# Minibinder variants against an Algoriphagus cupin

Target, a cupin from Algoriphagus: MNDSELIKSLPQNIGSAIEYCHGSIVNKIILKQNTGNVTLSSFDIGNVQVYYFPFDHLIQVIEGNASVCIDKKWSTVEEGQIIISPAHVKHLVKANQRFKMLSTIIKSGYEDVRI

Starting binder: MLSYSINIGDSQVIAEVEDDYIEFYIFDLNSLSFKKTEFRIPAKGYTPEEIVDMMRQVYQKATA

In silico complex, binder last:
């Protein structure tokens, strides 16, 4: 496993699994498969990330709060809340204060499970 | 995988930490275009702050 991944089978505090870095956004992929990934991120104040995925993007704020712009509409996502940006929609995540989030995308692998 | 991102003007500089190397990319926020630069450094021996400083230098060299 890469040294950036979390240790499996060990309970971990998700807030302490990533640290802020001055003036930057830190991204740590914690689960990665061809069918999707889960990324842990920390945003220092003033940073903006632009996203565009052909998949739905689940954002879960675990510490602080995030300003999220989806299709020109701004929302504040508080600690403990989620927001989903729809597939094919450009969106921005901005740190008016520093925050940590968990980011999830599912690419495929479930379409034929209907029975 | 671990990466760092900073905003400079209308661009974002990204450092991706691989097993052996750190590689640098530039993302244009207006065009949404993503380009791998020619720059890379060994993966070990740098603090996060040093990596961020290098990201700024990469931007200056790539856009000069």
């Amino acid at each position: 496993m890469n040294d950036s991944e979390l240790i499996k089978s060990l309970p971990q505090n998700i807030g302490s699994a990533i640290e802020y870095c001055h003036g930057s956004i830190v991204n740590k992929i914690i689960l990665k498969q061809n069918t999707g990934n889960v990324t842990l991120s920390s945003f220092d104040i003033g940073n903006v990330q632009v996203y565009y995925f052909p998949f739905d993007h689940l954002i879960q704020v675990i510490e602080g709060n995030a300003s999220v712009c989806i299709d020109k509409k701004w929302s504040t996502v508080e600690e403990g809340q989620i927001i989903i940006s729809p597939a094919h929609v450009k969106h921005l995540v901005k740190a008016n204060q520093r925050f940590k989030m968990l980011s999830t995308i599912i690419k495929s692998g479930y379409e034929d499970v209907r029975i | 995988m671990l990466s760092y991102s900073i905003n400079i003007g209308d661009s974002q500089v990204i450092a991706e930490v691989e097993d052996d190397y750190i590689e640098f990319y530039i993302f244009d926020l207006n065009s949404l275009s993503f380009k791998k630069t020619e720059f890379r450094i060994p993966a070990k021996g740098y603090t996060p702050e040093e990596i961020v400083d290098m990201m700024r230098q990469v931007y200056q060299k790539a856009t000069a």

All structures and binding changes here come from computational prediction, and none is measured in the lab.

## The binder's loop and fourth strand near target K90

Variant 1 carries N30D and F34K. The prediction suggests better binding to the target. Neither original residue holds a lasting contact. The new loop aspartate just reaches target K90, where opposite charges may help, while K34 stays out of contact. Binder L32 also shifts from target K90 to V50. Credit cannot be divided between the mutations, and both enter the running best.

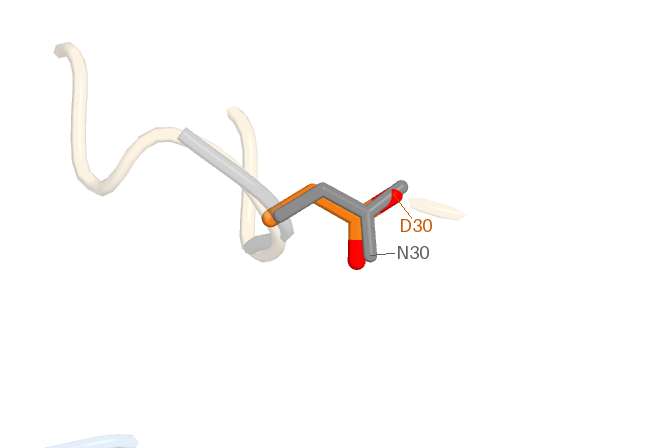
Binder N30D, with no target residue near enough to draw; close-ups show old side chains in gray, new ones in orange and target residues in blue. Here and below, any dashes link polar atoms that lie close in one sampled model; the text goes by what most predictions agree on, which may be fewer bonds.

## The first strand and its surroundings

Variant 2 combines Y4I and E49H, which in silico should lower affinity sharply. Y4, in the binder's first strand, rests against target C21 and V26, whereas isoleucine only grazes target S24 and I25. In the helix, H49 gives up the glutamate's faint contact with target C21. Binder P48 settles against that cysteine, but binder M1 loses its backbone hydrogen bond to target E5. Losing the broad aromatic ring is a plausible cause, though it is not isolated. Neither mutation is kept.

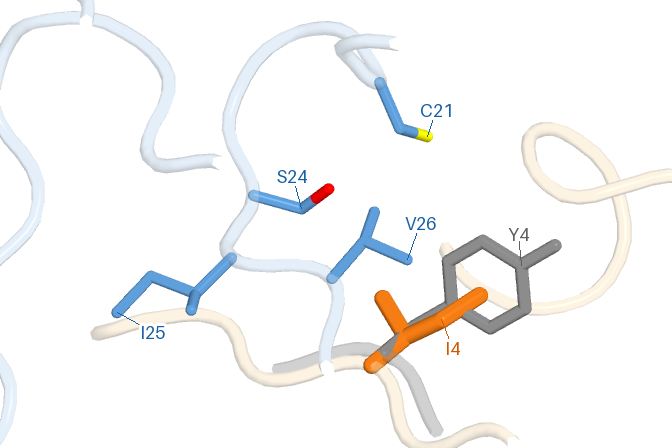
Binder Y4I with target C21, S24, I25 and V26.

With L2M, L32F and V52Q in place, variant 3 is predicted to engage the target worse than the running best does. M2 lies against target K28 as leucine did, and F32 adds target Y51 to the leucine's partners, V50 and Y52. In the helix, Q52 replaces light contacts around target C21 with hydrogen bonds to target S24 and the H22 backbone. These gains leave the decline unexplained, although a flexible polar side chain may be costly to hold there. All three are dropped.

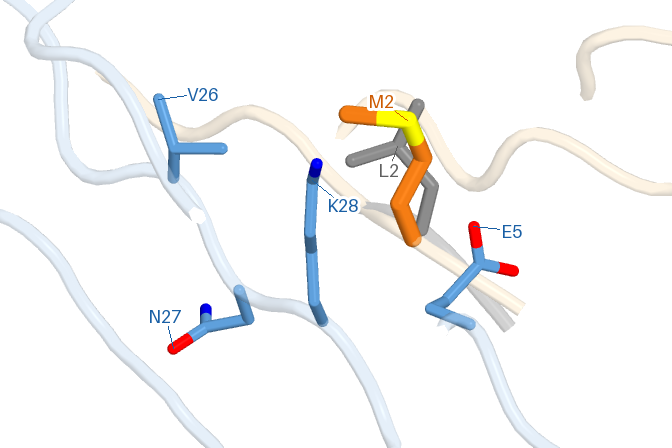
Binder L2M with target E5, V26, N27 and K28.

Variant 4 introduces S3A, S5A and L29D. The predicted binding verdict is steady. Both alanines preserve the backbone hydrogen bonds that pair the first strand with target N27 and I25, although A3 has no hydroxyl to offer N27. D29 still meets target V50 and adds a backbone hydrogen bond to target K90, while binder L32 leaves V50. The pairing evidently survives without the serine side chains. The running best is unchanged.

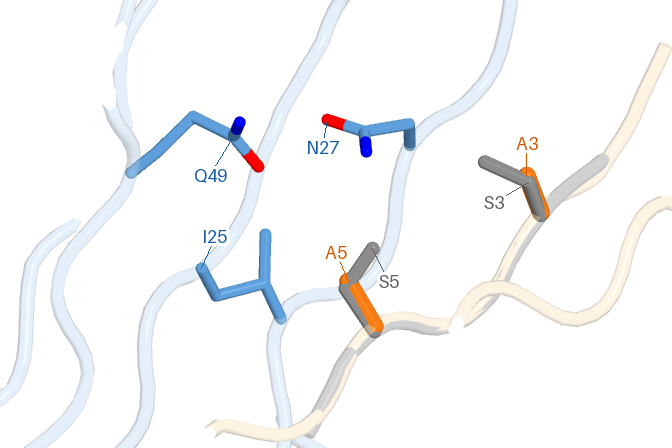
Binder S3A and S5A with target I25, N27 and Q49.

## The binder's N-terminus and paired strands

If the binder takes M1L and Q12H, as in variant 5, it is expected to bind far less strongly. L1 keeps methionine's contacts with target I29 but loses the backbone hydrogen bond to target E5. Q12, in the second strand, bonds to target Q49 and the V48 backbone. Histidine retains Q49, but exchanges the V48 bond for one to the V50 backbone and leans on both Q49 and V50. Binder S5 gains a bond to target Q49, and binder L32 leaves V50. The rigid ring may fit this polar site poorly, but M1L could also contribute. Both are discarded.

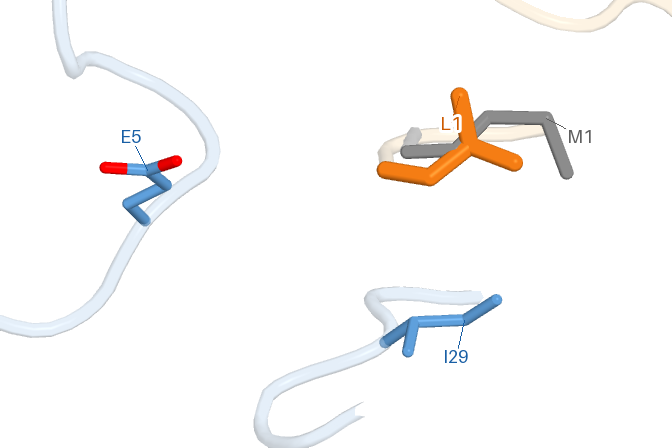
Binder M1L with target E5 and I29.

Variant 6 brings S3T, L29M and P48G. Relative to the running best, they make the modelled interaction stronger. T3 keeps both backbone and side-chain hydrogen bonding to target N27, M29 covers target V50 as leucine did, and helix residue G48 skims target C21 as proline did. The contacts therefore do not explain the gain. Threonine's preference for strands may steady the pairing, but no variant tests it alone. All three join the running best.

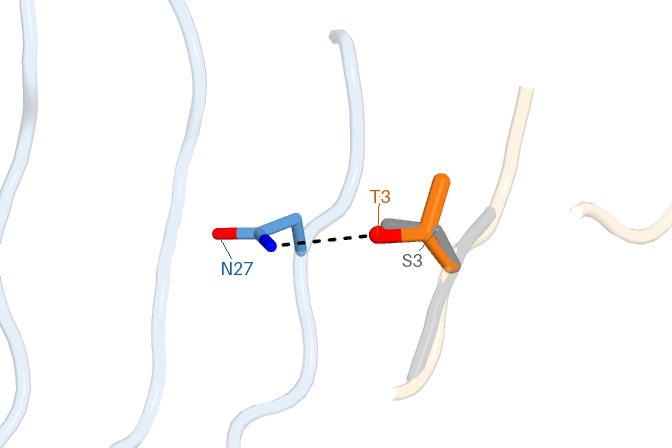
Binder S3T with target N27.

Variant 7 has L2T, Q12S and A43N, and the calculation suggests poorer binding. T2 exchanges leucine's contact with target K28 for a hydrogen bond to target E5. S12 loses glutamine's bonds to target Q49 and the V48 backbone, probably because it is too short. Loop position 43 stays off the interface. Q12S is the likeliest cause, and none of the three is retained.

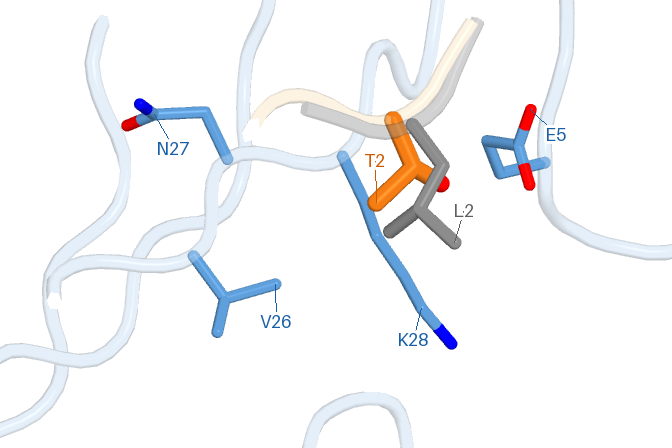
Binder L2T with target E5, V26, N27 and K28.

Variant 8 pairs N7F with V52M, which in silico should reduce affinity greatly. The amide of binder N7 hydrogen-bonds to the target V48 backbone. Phenylalanine lies against target N47 and V48 but cannot make that bond, and binder Q12 loses its own bond to V48 too. M52 presses on target C21 and H22, where valine made only light contact, and binder M29 reaches target Q49. The added nonpolar contact seems a poor exchange for the polar anchoring. Both mutations are set aside.

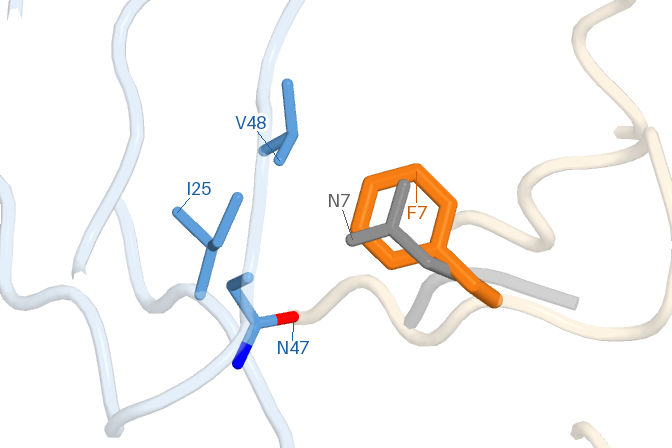
Binder N7F with target I25, N47 and V48.

With L2T, I22V and R56Y, variant 9 is predicted to engage the target about as well as the running best. T2 again trades target K28 for a bond to target E5. Third-strand position 22 remains out of contact, and helix residue Y56 brushes target G23, which arginine did not. Binder M29, E49 and V52 gain contact with target V48, C21 and S24, respectively, without a net benefit. The running best stands.

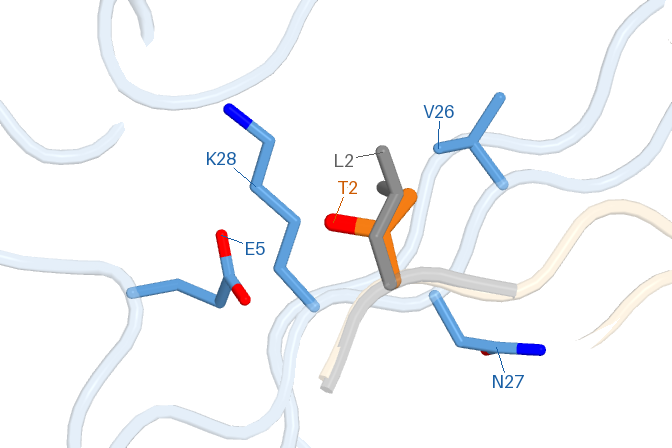
Binder L2T beside target E5, V26, N27 and K28.

Variant 10 carries L2V and N7E. The computed binding verdict is worsened. V2 sits against target E5 in place of K28. E7 only skirts target G46 and V48, and the hydrogen bond to the V48 backbone disappears. A carboxylate cannot donate a hydrogen bond, so this result and N7F both suggest that position 7 needs a donor, though each comes with a second mutation. Neither change is kept.

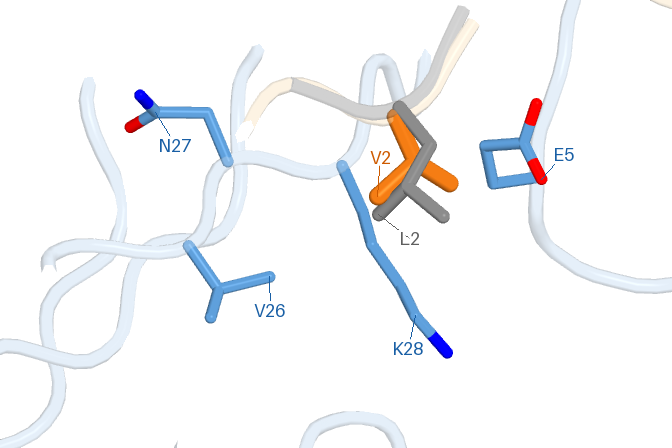
Binder L2V with target E5, V26, N27 and K28.

## The third strand, helix and position 2

If given I22V and E23D, as in variant 11, the binder is expected to bind more strongly. Both shorten side chains in the third strand, and neither position contacts the target before or after. Binder V52, however, now nestles against target C21 and S24, so the effect may be an indirect reseating of the helix. I22V brought no net gain among the mutations of variant 9, which hints at a role for E23D or the combination. Both pass into the running best.

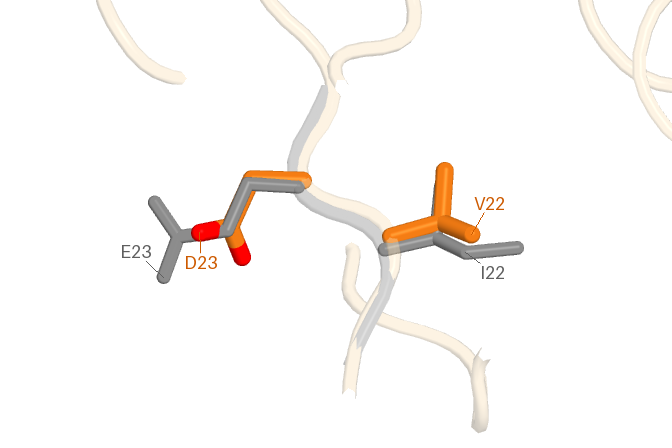
Binder I22V and E23D, with no target residue close enough to draw.

Variant 12 combines L2T and T47S. Relative to the running best, the predicted interaction is neither stronger nor weaker. T2 bonds to target E5 in place of leucine's contact with K28, loop position 47 stays clear of the target, and binder E49 moves against target C21. The exchange at position 2 looks roughly even, and neither mutation is adopted.

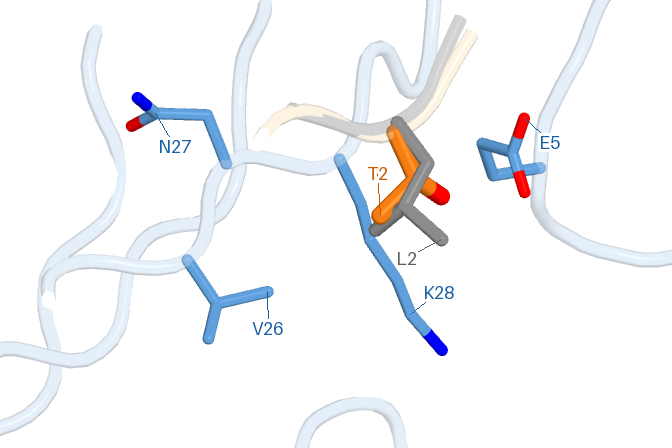
Binder L2T near target E5, V26, N27 and K28.

Variant 13 places G48L and E49M in the helix. Modelling suggests much poorer binding. L48 bears on target C21, which glycine only skimmed, while M49 loses the glutamate's slight contact with it. Binder V52 loses its close fit against both target C21 and S24. The bulky leucine may prop the helix away from the target, although the glutamate's removal could matter too. Both are dropped.

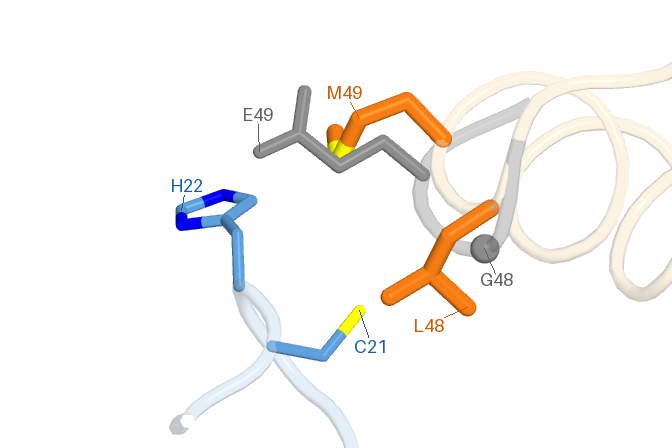
Binder G48L and E49M with target C21 and H22.

Variant 14 has L2T and Y21F, which in silico should leave affinity about the same. T2 again swaps target K28 for E5, and binder E49 closes on target C21. Binder position 21, in the third strand, makes no lasting target contact with either ring, so its hydroxyl appears dispensable. Neither mutation is carried forward.

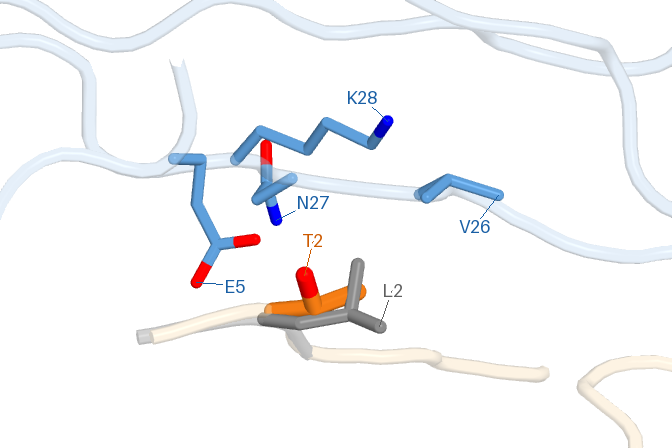
Binder L2T alongside target E5, V26, N27 and K28.

With E49P and V58A in the helix, variant 15 is predicted to engage the target worse than the running best does. P49 sits more closely against target C21 than glutamate did, and position 58 is off the interface in both forms. The contacts do not account for the loss; shrinking V58 might loosen the binder's own fold. Both are left behind.

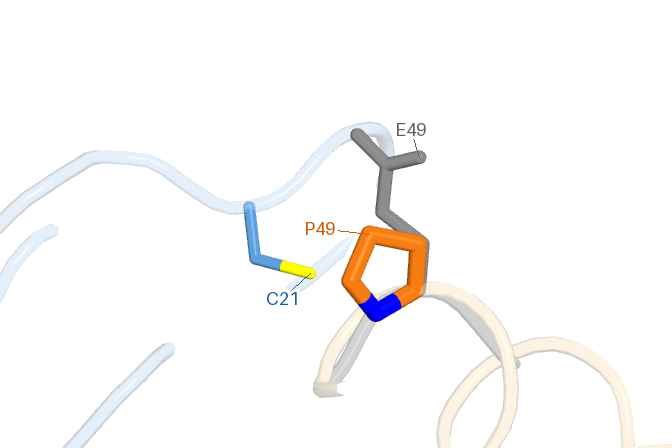
Binder E49P with target C21.

Variant 16 carries L2T and Y59W. The modelled binding verdict is steady. Here T2 makes only glancing contact with target V26, N27 and K28, without a bond to E5, so that bond seems optional. Helix position 59 stays clear of the target even as tryptophan, and binder E49 again meets target C21. The running best stays as it is.

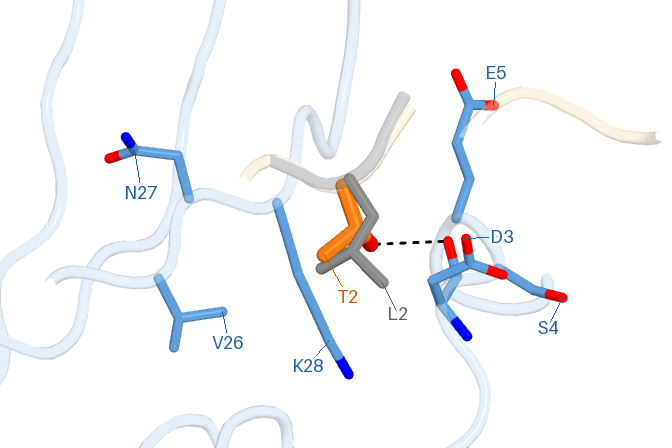
Binder L2T with target D3, S4, E5, V26, N27 and K28.

If the binder takes L2T, E18G and E49P, as in variant 17, it is expected to bind about as strongly. T2 keeps contact with target K28 and bonds to target E5 through both backbone and side chain. Loop position 18 remains out of contact, and P49 again rests on target C21. Proline is tolerated in this combination, which points toward V58A in variant 15, unless the other mutations compensate here. None is kept.

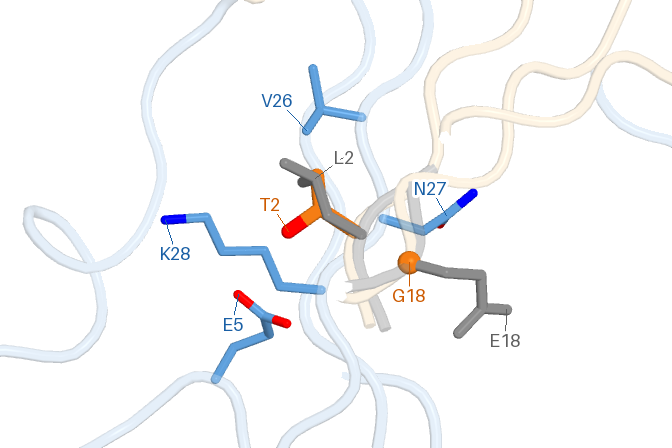
Binder L2T and E18G with target E5, V26, N27 and K28.

## What the target favors

The overall best is variant 11, which carries S3T, I22V, E23D, L29M, N30D, F34K and P48G. Its predicted binding is far better than that of the starting binder, and its interface is modelled with confidence.

Final binder: MLTYSINIGDSQVIAEVEDDYVDFYIFDMDSLSKKKTEFRIPAKGYTGEEIVDMMRQVYQKATA

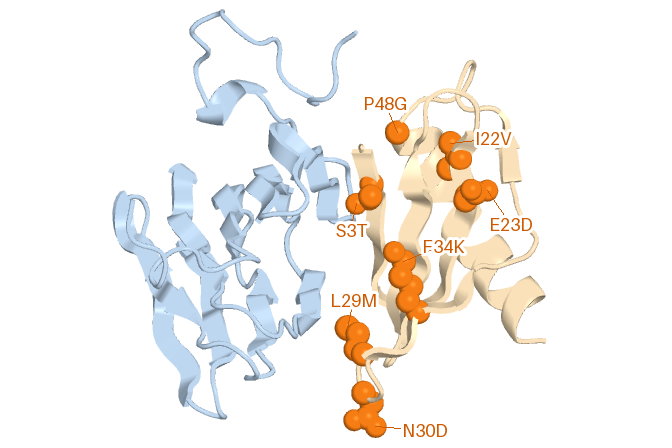
The whole final complex, with the target in pale blue, the binder in pale orange and side chains that differ from the start as orange spheres.

The predictions favor a binder strand whose positions 1, 3 and 5 pair through the backbone with target I29, N27 and I25. Methionine at 1 and threonine at 3 suit this pairing, with an aromatic side chain at 4 against target C21 and V26, and isoleucine at 6 against target S24. Position 2 accepts leucine or threonine.

Around target V48 and Q49, they favor amides with the right reach, N7 and Q12. Nearby, binder M29 covers target V50, binder L32 meets target Y52, and an acidic residue at 30 may complement target K90. The helix appears to sit best with glycine at 48 and a compact nonpolar valine at 52 against target C21 and S24.

Because mutations come in groups, these preferences are inferences. The predictions argue against removing the ring at binder position 4, replacing the amides at 7 or 12, or putting long or bulky side chains at 48 and 52, even where doing so adds contacts.